Target, ribonuclease VapC: MTRERYLIDKSALARWGKPTVRPVLDDLSQRALLAVSAAVEMEVLHSARSAAEADRLSHLLRGFDHLPCTDEVWDRAKEVQRLALFRGNHRALSMAHMLIAATAERHGVTVLHYDGDYDMIAAITGQAARWVVPSGTAD

Starting nanobody: EVKLVESGGGLVQPGGSLRLSCAASGSTSFLIFTGWYRQTPGKQRDLVADILVNGSTFYGDSVKGRFTISRDNTKNTVYLQMNSLKPEDTAVYYCYGWVLDSDDYWGQGTQVTVSS

Numbering is sequential along each chain, not by an antibody scheme. The target site is mostly helical, with nonpolar Ala14, Trp16, Leu57 and Leu60 among charged Lys10, Glu53 and Arg56, while loops contribute Gly17, Lys18 and Arg49. All structures and outcomes here are computed, and no binding has been measured.

## Step 1: D103G

The D103G variant is predicted to bind better than the starting design and becomes the incumbent. CDR3 gives up a salt bridge to target Arg49, while binder Ser29 gains a backbone hydrogen bond to target Gly17. Glycine may let the loop settle more comfortably.

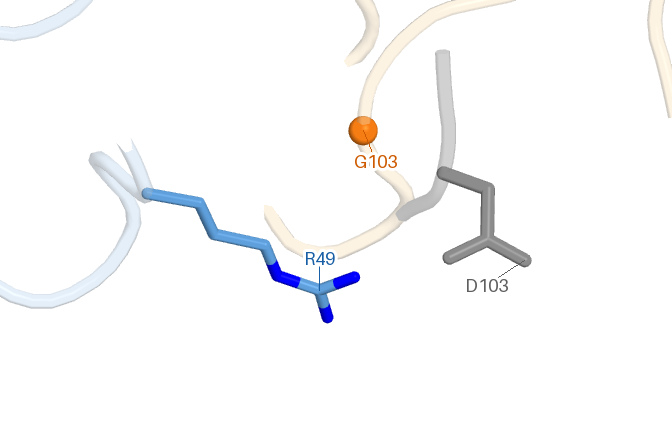
D103G beside target Arg49, with the old side chain gray, the new residue orange and target residues blue. Each close-up shows one of several predicted models, with close polar atoms joined by dashes; the text goes by what most predictions agree on, which may be fewer bonds.

## Step 2: I32M+N54F

Once I32M+N54F is in the sequence, predicted affinity is far lower. In CDR1, methionine trades target Ala14 for Leu60; in CDR2, phenylalanine adds target Phe64 to its contacts with Trp16 and Leu60. Binder Ser29 loses its backbone bonds to target Gly17 and Lys18, suggesting that the new packing displaces CDR1.

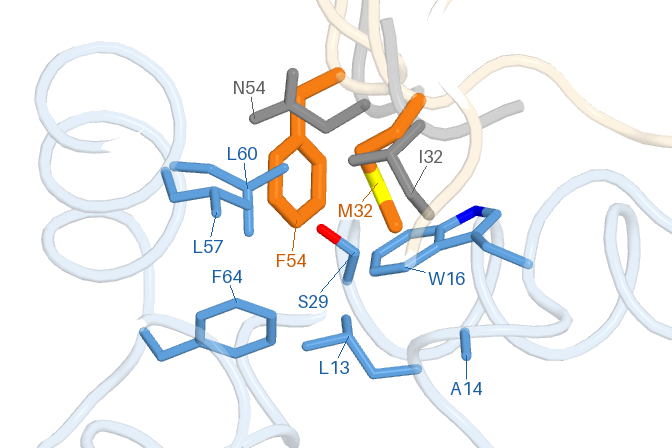
I32M+N54F near target Ala14, Trp16, Leu60 and Phe64.

## Step 3: L100S

L100S sharply lowers this binder's computed affinity. Leu100 in CDR3 rests against target Lys10, Ala14, Val44 and Ser47, whereas serine misses Val44 and only grazes the others. A small polar group probably leaves this patch underfilled.

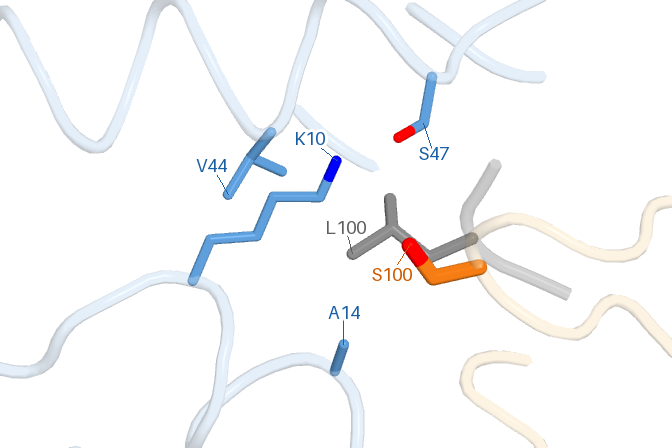
L100S with target Lys10, Ala14, Val44 and Ser47.

## Step 4: F30S+W98Y

As a variant of the incumbent, F30S+W98Y is a stronger predicted binder and is carried forward. In CDR1, packing against target Arg15 and Lys18 gives way to hydrogen bonds with the backbone of Ala14 and Gly17, which serine can approach closely. In CDR3, tyrosine still covers target Glu53 and Leu57, but the hydrogen bond moves from Glu53 to the Ser47 backbone. Either substitution, or both, could explain the gain.

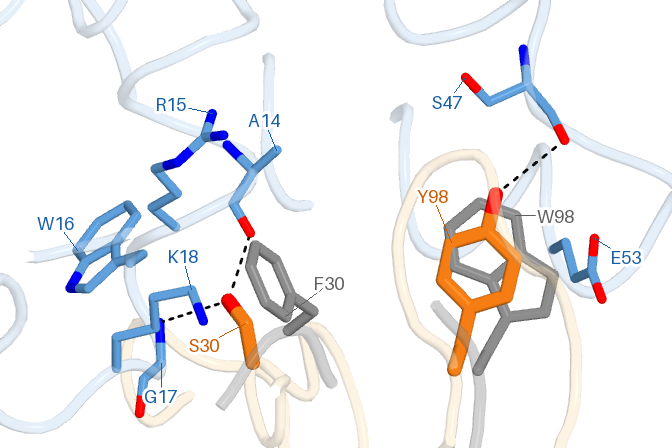
F30S+W98Y near target Ala14, Gly17, Ser47 and Glu53.

## Step 5: D104T

The D104T variant is modelled as a better binder than the incumbent and replaces it. Asp104 in CDR3 puts a negative charge near target Glu53. Neutral threonine hydrogen-bonds to that glutamate, plausibly turning repulsion into attraction, although a few contacts disappear elsewhere.

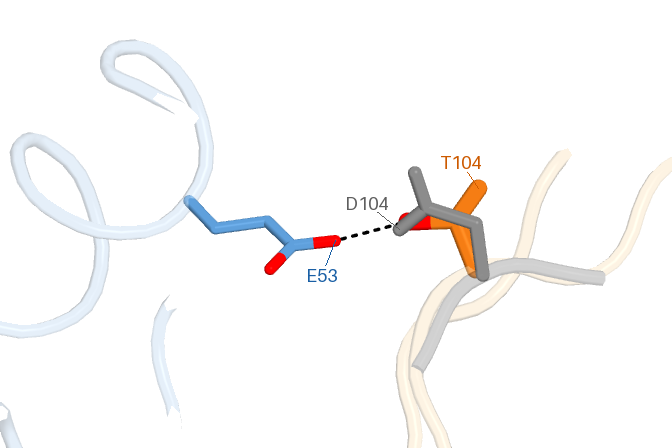
D104T beside target Glu53.

## Step 6: L52T

With L52T in place, expected affinity is much lower. Leu52 in CDR2 spans target Arg56, His59 and Leu60, but the shorter threonine reaches only Leu60. Binder Val53 and Asn54 also lose touch with that leucine, so Leu52 may help seat the whole loop.

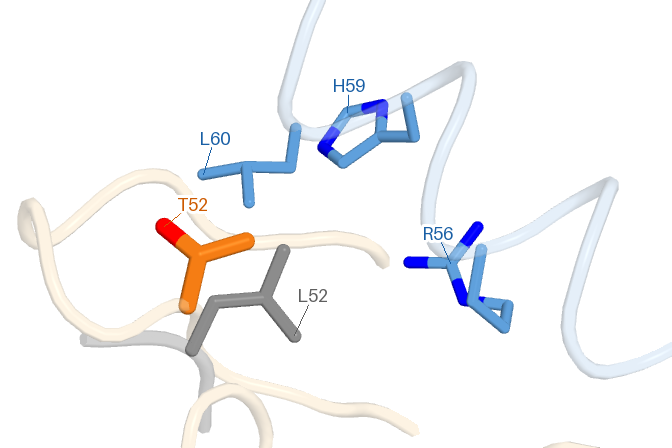
L52T with target Arg56, His59 and Leu60.

## Step 7: S30F+G103D

S30F+G103D, which restores two starting residues, greatly reduces predicted affinity. Binder Asp103 regains its salt bridge to target Arg49, but position 30 loses its hydrogen bonds to the backbone of target Ala14, Gly17 and Lys18. This agrees with steps 1 and 4 without apportioning the loss.

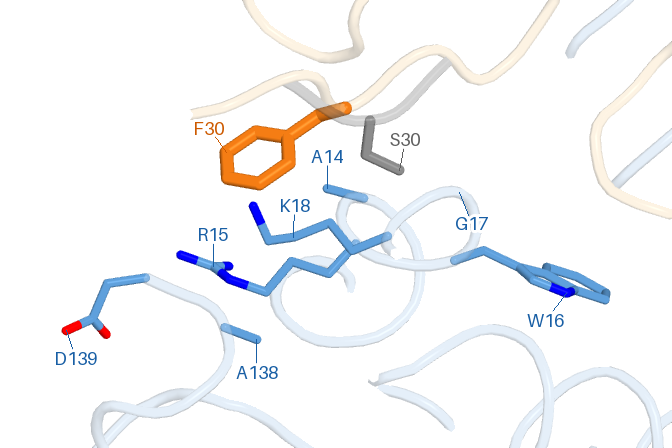
S30F near target Ala14, Arg15, Gly17 and Lys18.

## Step 8: D50E+S56Q

Relative to the incumbent, D50E+S56Q is a weaker predicted binder. Both CDR2 side chains lengthen: glutamate keeps the salt bridge to target Arg56, and glutamine adds a hydrogen bond to the backbone of target His59. These contacts do not explain the decline.

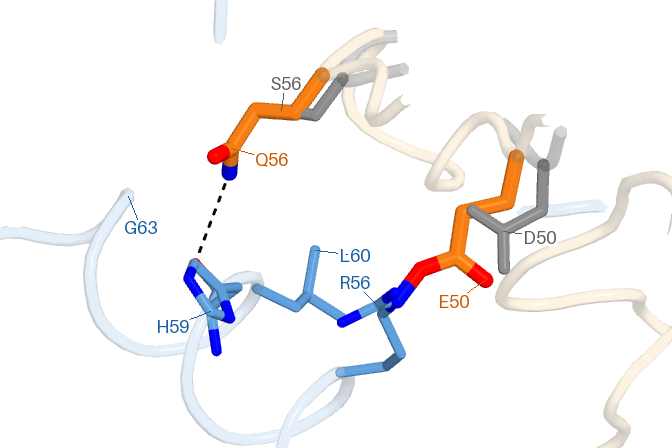
D50E+S56Q near target Arg56 and His59.

## Step 9: F33G+Y98K

The F33G+Y98K variant is computed to bind far worse than the incumbent. Glycine removes the CDR1 ring that lies against target Arg56 and Leu57. Binder Lys98 forms a salt bridge with target Glu53, but leaves Leu57 and approaches the like-charged Arg49. Uncovering Leu57 may be a cost shared by both substitutions.

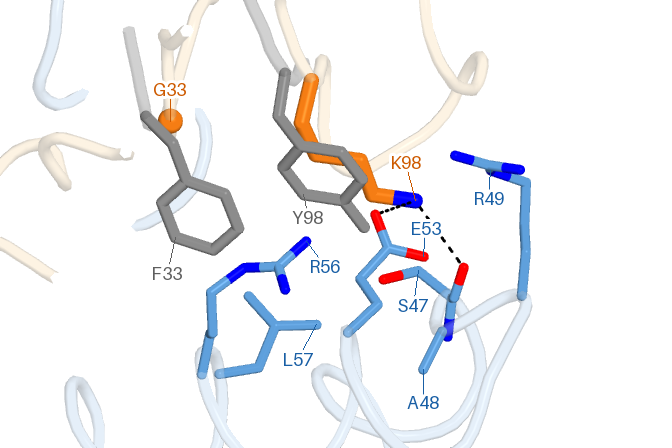
F33G+Y98K near target Arg49, Glu53, Arg56 and Leu57.

## Step 10: I32M+V53I

Once I32M+V53I is introduced, predicted affinity is about the same, and the incumbent stays. Binder Met32 exchanges packing against target Ala14 for glancing contact with Leu13 and Leu60. In CDR2, isoleucine meets target Trp16 and Leu60 just as valine does, consistent with their similar branched shapes.

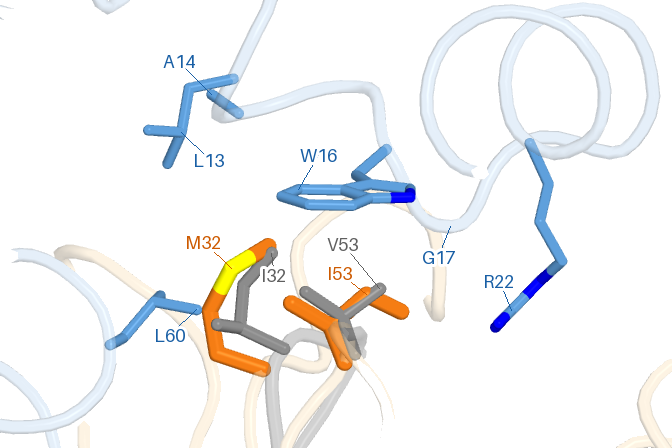
I32M+V53I near target Leu13, Ala14, Trp16 and Leu60.

## Step 11: S102W

S102W leaves modelled affinity essentially unchanged and is not retained. This CDR3 position loses a backbone hydrogen bond to target Arg49, and tryptophan merely brushes that residue, apparently finding little surface to bury.

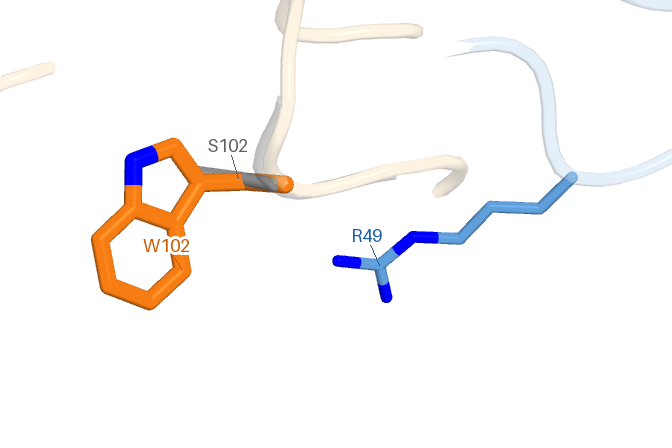
S102W beside target Arg49.

## Step 12: S56T+F58N

As a variant of the incumbent, S56T+F58N is expected to bind more weakly. Phe58 in CDR2 lies against target Arg56 and His59. Asparagine hydrogen-bonds to His59 and threonine packs beside it, but binder positions 58 and 52 both lose target Arg56. The new contacts seem a poor replacement for an aromatic face.

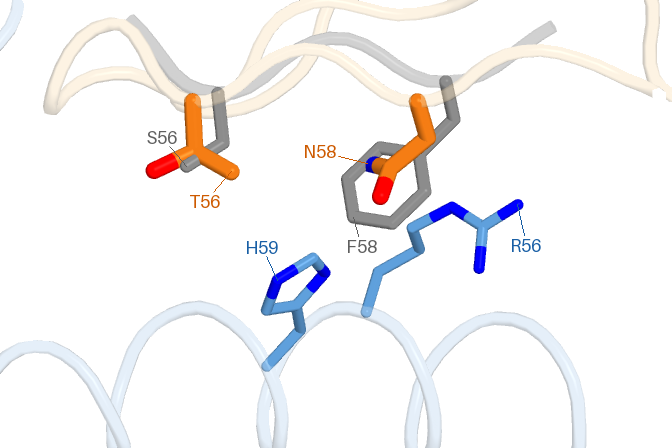
S56T+F58N with target Arg56 and His59.

## Step 13: D50G

The D50G variant is a far worse predicted binder than the incumbent. Glycine abolishes both the salt bridge and the packing with target Arg56. That arginine now meets binder framework residues Tyr37 and Tyr96 and leaves binder Leu52, suggesting that aspartate helps hold it against CDR2.

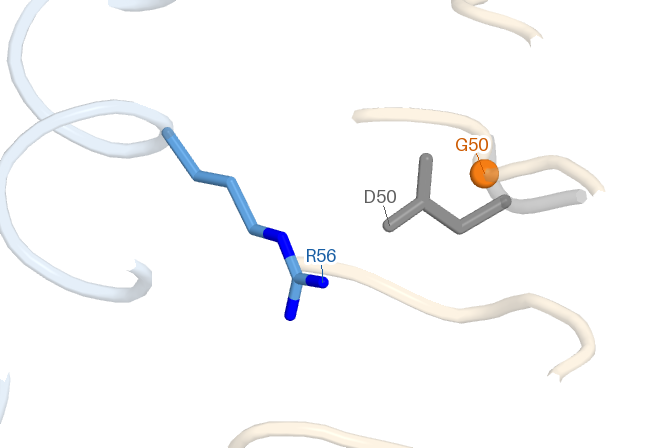
D50G beside target Arg56.

## Step 14: D50T+L52Y

With D50T+L52Y in the sequence, computed affinity is roughly unchanged, and the incumbent stands. The salt bridge to target Arg56 disappears again, but binder Tyr52 hydrogen-bonds to that arginine while covering the same three residues as leucine. Tyrosine may compensate for the missing charge, although neither substitution is tested alone.

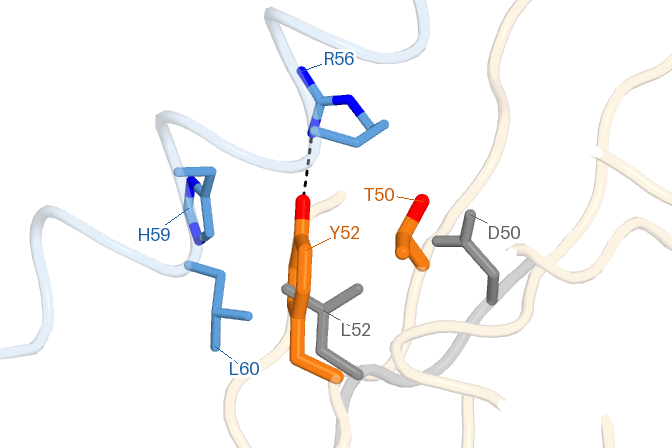
D50T+L52Y with target Arg56, His59 and Leu60.

## Step 15: S30N+V53L

S30N+V53L lowers predicted affinity steeply. Binder Asn30 only skims target Ala14 and Lys18 and makes none of serine's backbone bonds, perhaps because it is too large. Binder Leu53 keeps target Trp16 but loses Leu60, so either change could be responsible.

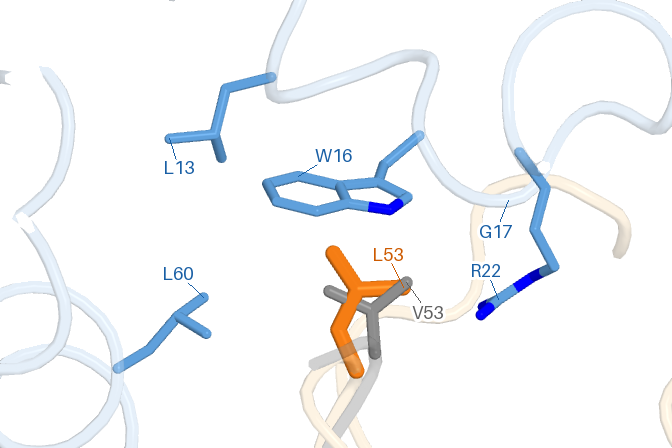
V53L near target Trp16 and Leu60.

## Step 16: Y98S

Compared with the incumbent, Y98S is modelled as a weaker binder. Serine hydrogen-bonds to target Glu53 but lacks tyrosine's packing against Glu53 and Leu57 and its bond to Ser47. Binder Thr104 also loses its bond to the glutamate. A hydroxyl without the ring appears insufficient.

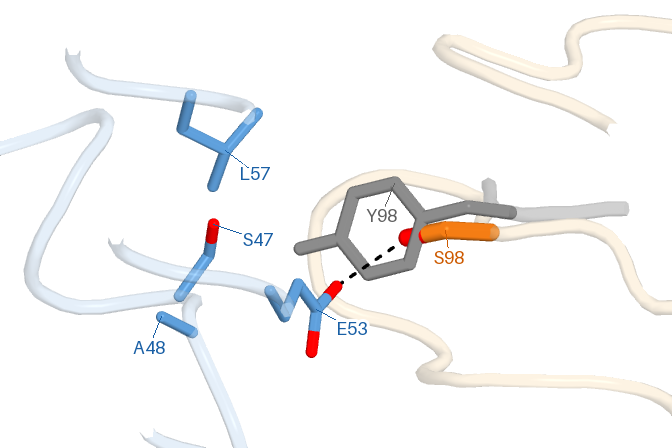
Y98S near target Ser47, Glu53 and Leu57.

## Step 17: L52H

The L52H variant is predicted to bind far worse than the incumbent. Histidine contacts target Trp16 and Leu60 but leaves Arg56 and His59. Threonine loses the same two residues whereas tyrosine keeps them, suggesting that covering them matters more than having a ring.

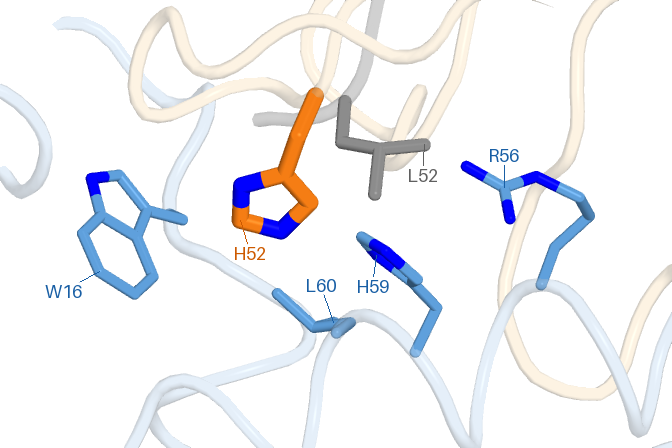
L52H with target Trp16, Arg56, His59 and Leu60.

## Step 18: S56G

Once S56G is present, expected affinity is about the same, and the substitution is not kept. Binder Ser56 has only marginal contact with target His59, so removing its side chain probably costs little.

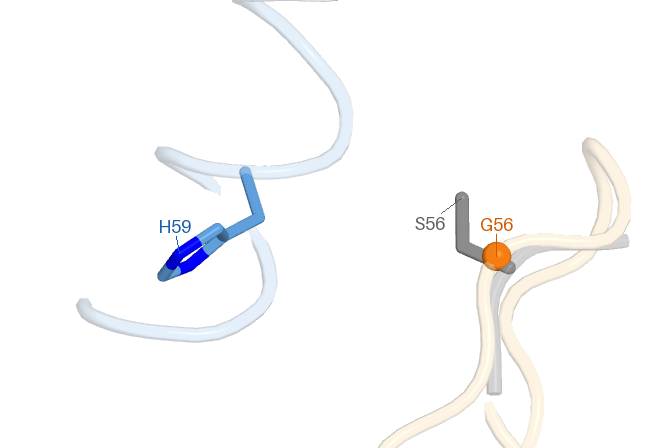
S56G beside target His59.

## Final design

The best design carries F30S+W98Y+D103G+D104T. It is predicted to bind far better than the starting nanobody, with a confidently modelled interface.

Final sequence: EVKLVESGGGLVQPGGSLRLSCAASGSTSSLIFTGWYRQTPGKQRDLVADILVNGSTFYGDSVKGRFTISRDNTKNTVYLQMNSLKPEDTAVYYCYGYVLDSGTYWGQGTQVTVSS

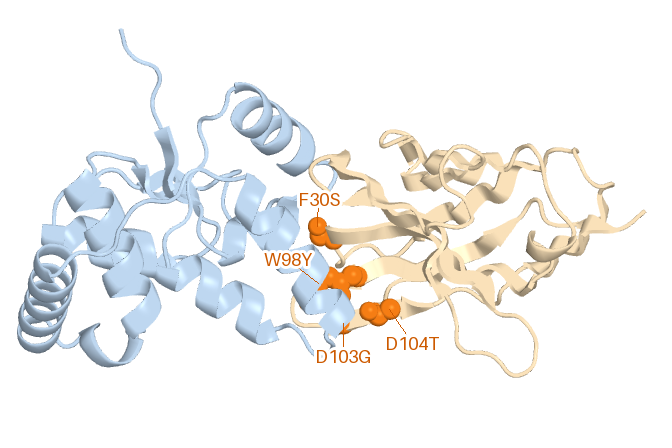
The final complex, with the target pale blue, the binder pale orange and side chains that differ from the start as orange spheres.

## What the predictions favor

In CDR1, the predictions favor a small hydrogen-bonding serine at position 30, against the target backbone at Ala14, Gly17 and Lys18, and aromatic Phe33 over target Arg56 and Leu57. Both preferences rest on paired substitutions.

In CDR2, they favor engaging target Arg56, His59 and Leu60 through acidic Asp50, hydrophobic Leu52 and probably aromatic Phe58. Binder Thr50 with Tyr52 is a comparable alternative.

In CDR3, they favor an aromatic residue at 98 over target Glu53 and Leu57, hydrophobic Leu100 against target Lys10 and Ala14, and uncharged Gly103 and Thr104. Binder Asp101 forms a salt bridge with target Lys10 but is never varied.

Binder positions 56 and 102 appear tolerant. The changes to avoid are shrinking the main packing side chains, leaving target Arg56 without a polar CDR2 partner, and placing an acid beside target Glu53. An added salt bridge or hydrogen bond does not by itself ensure higher predicted affinity.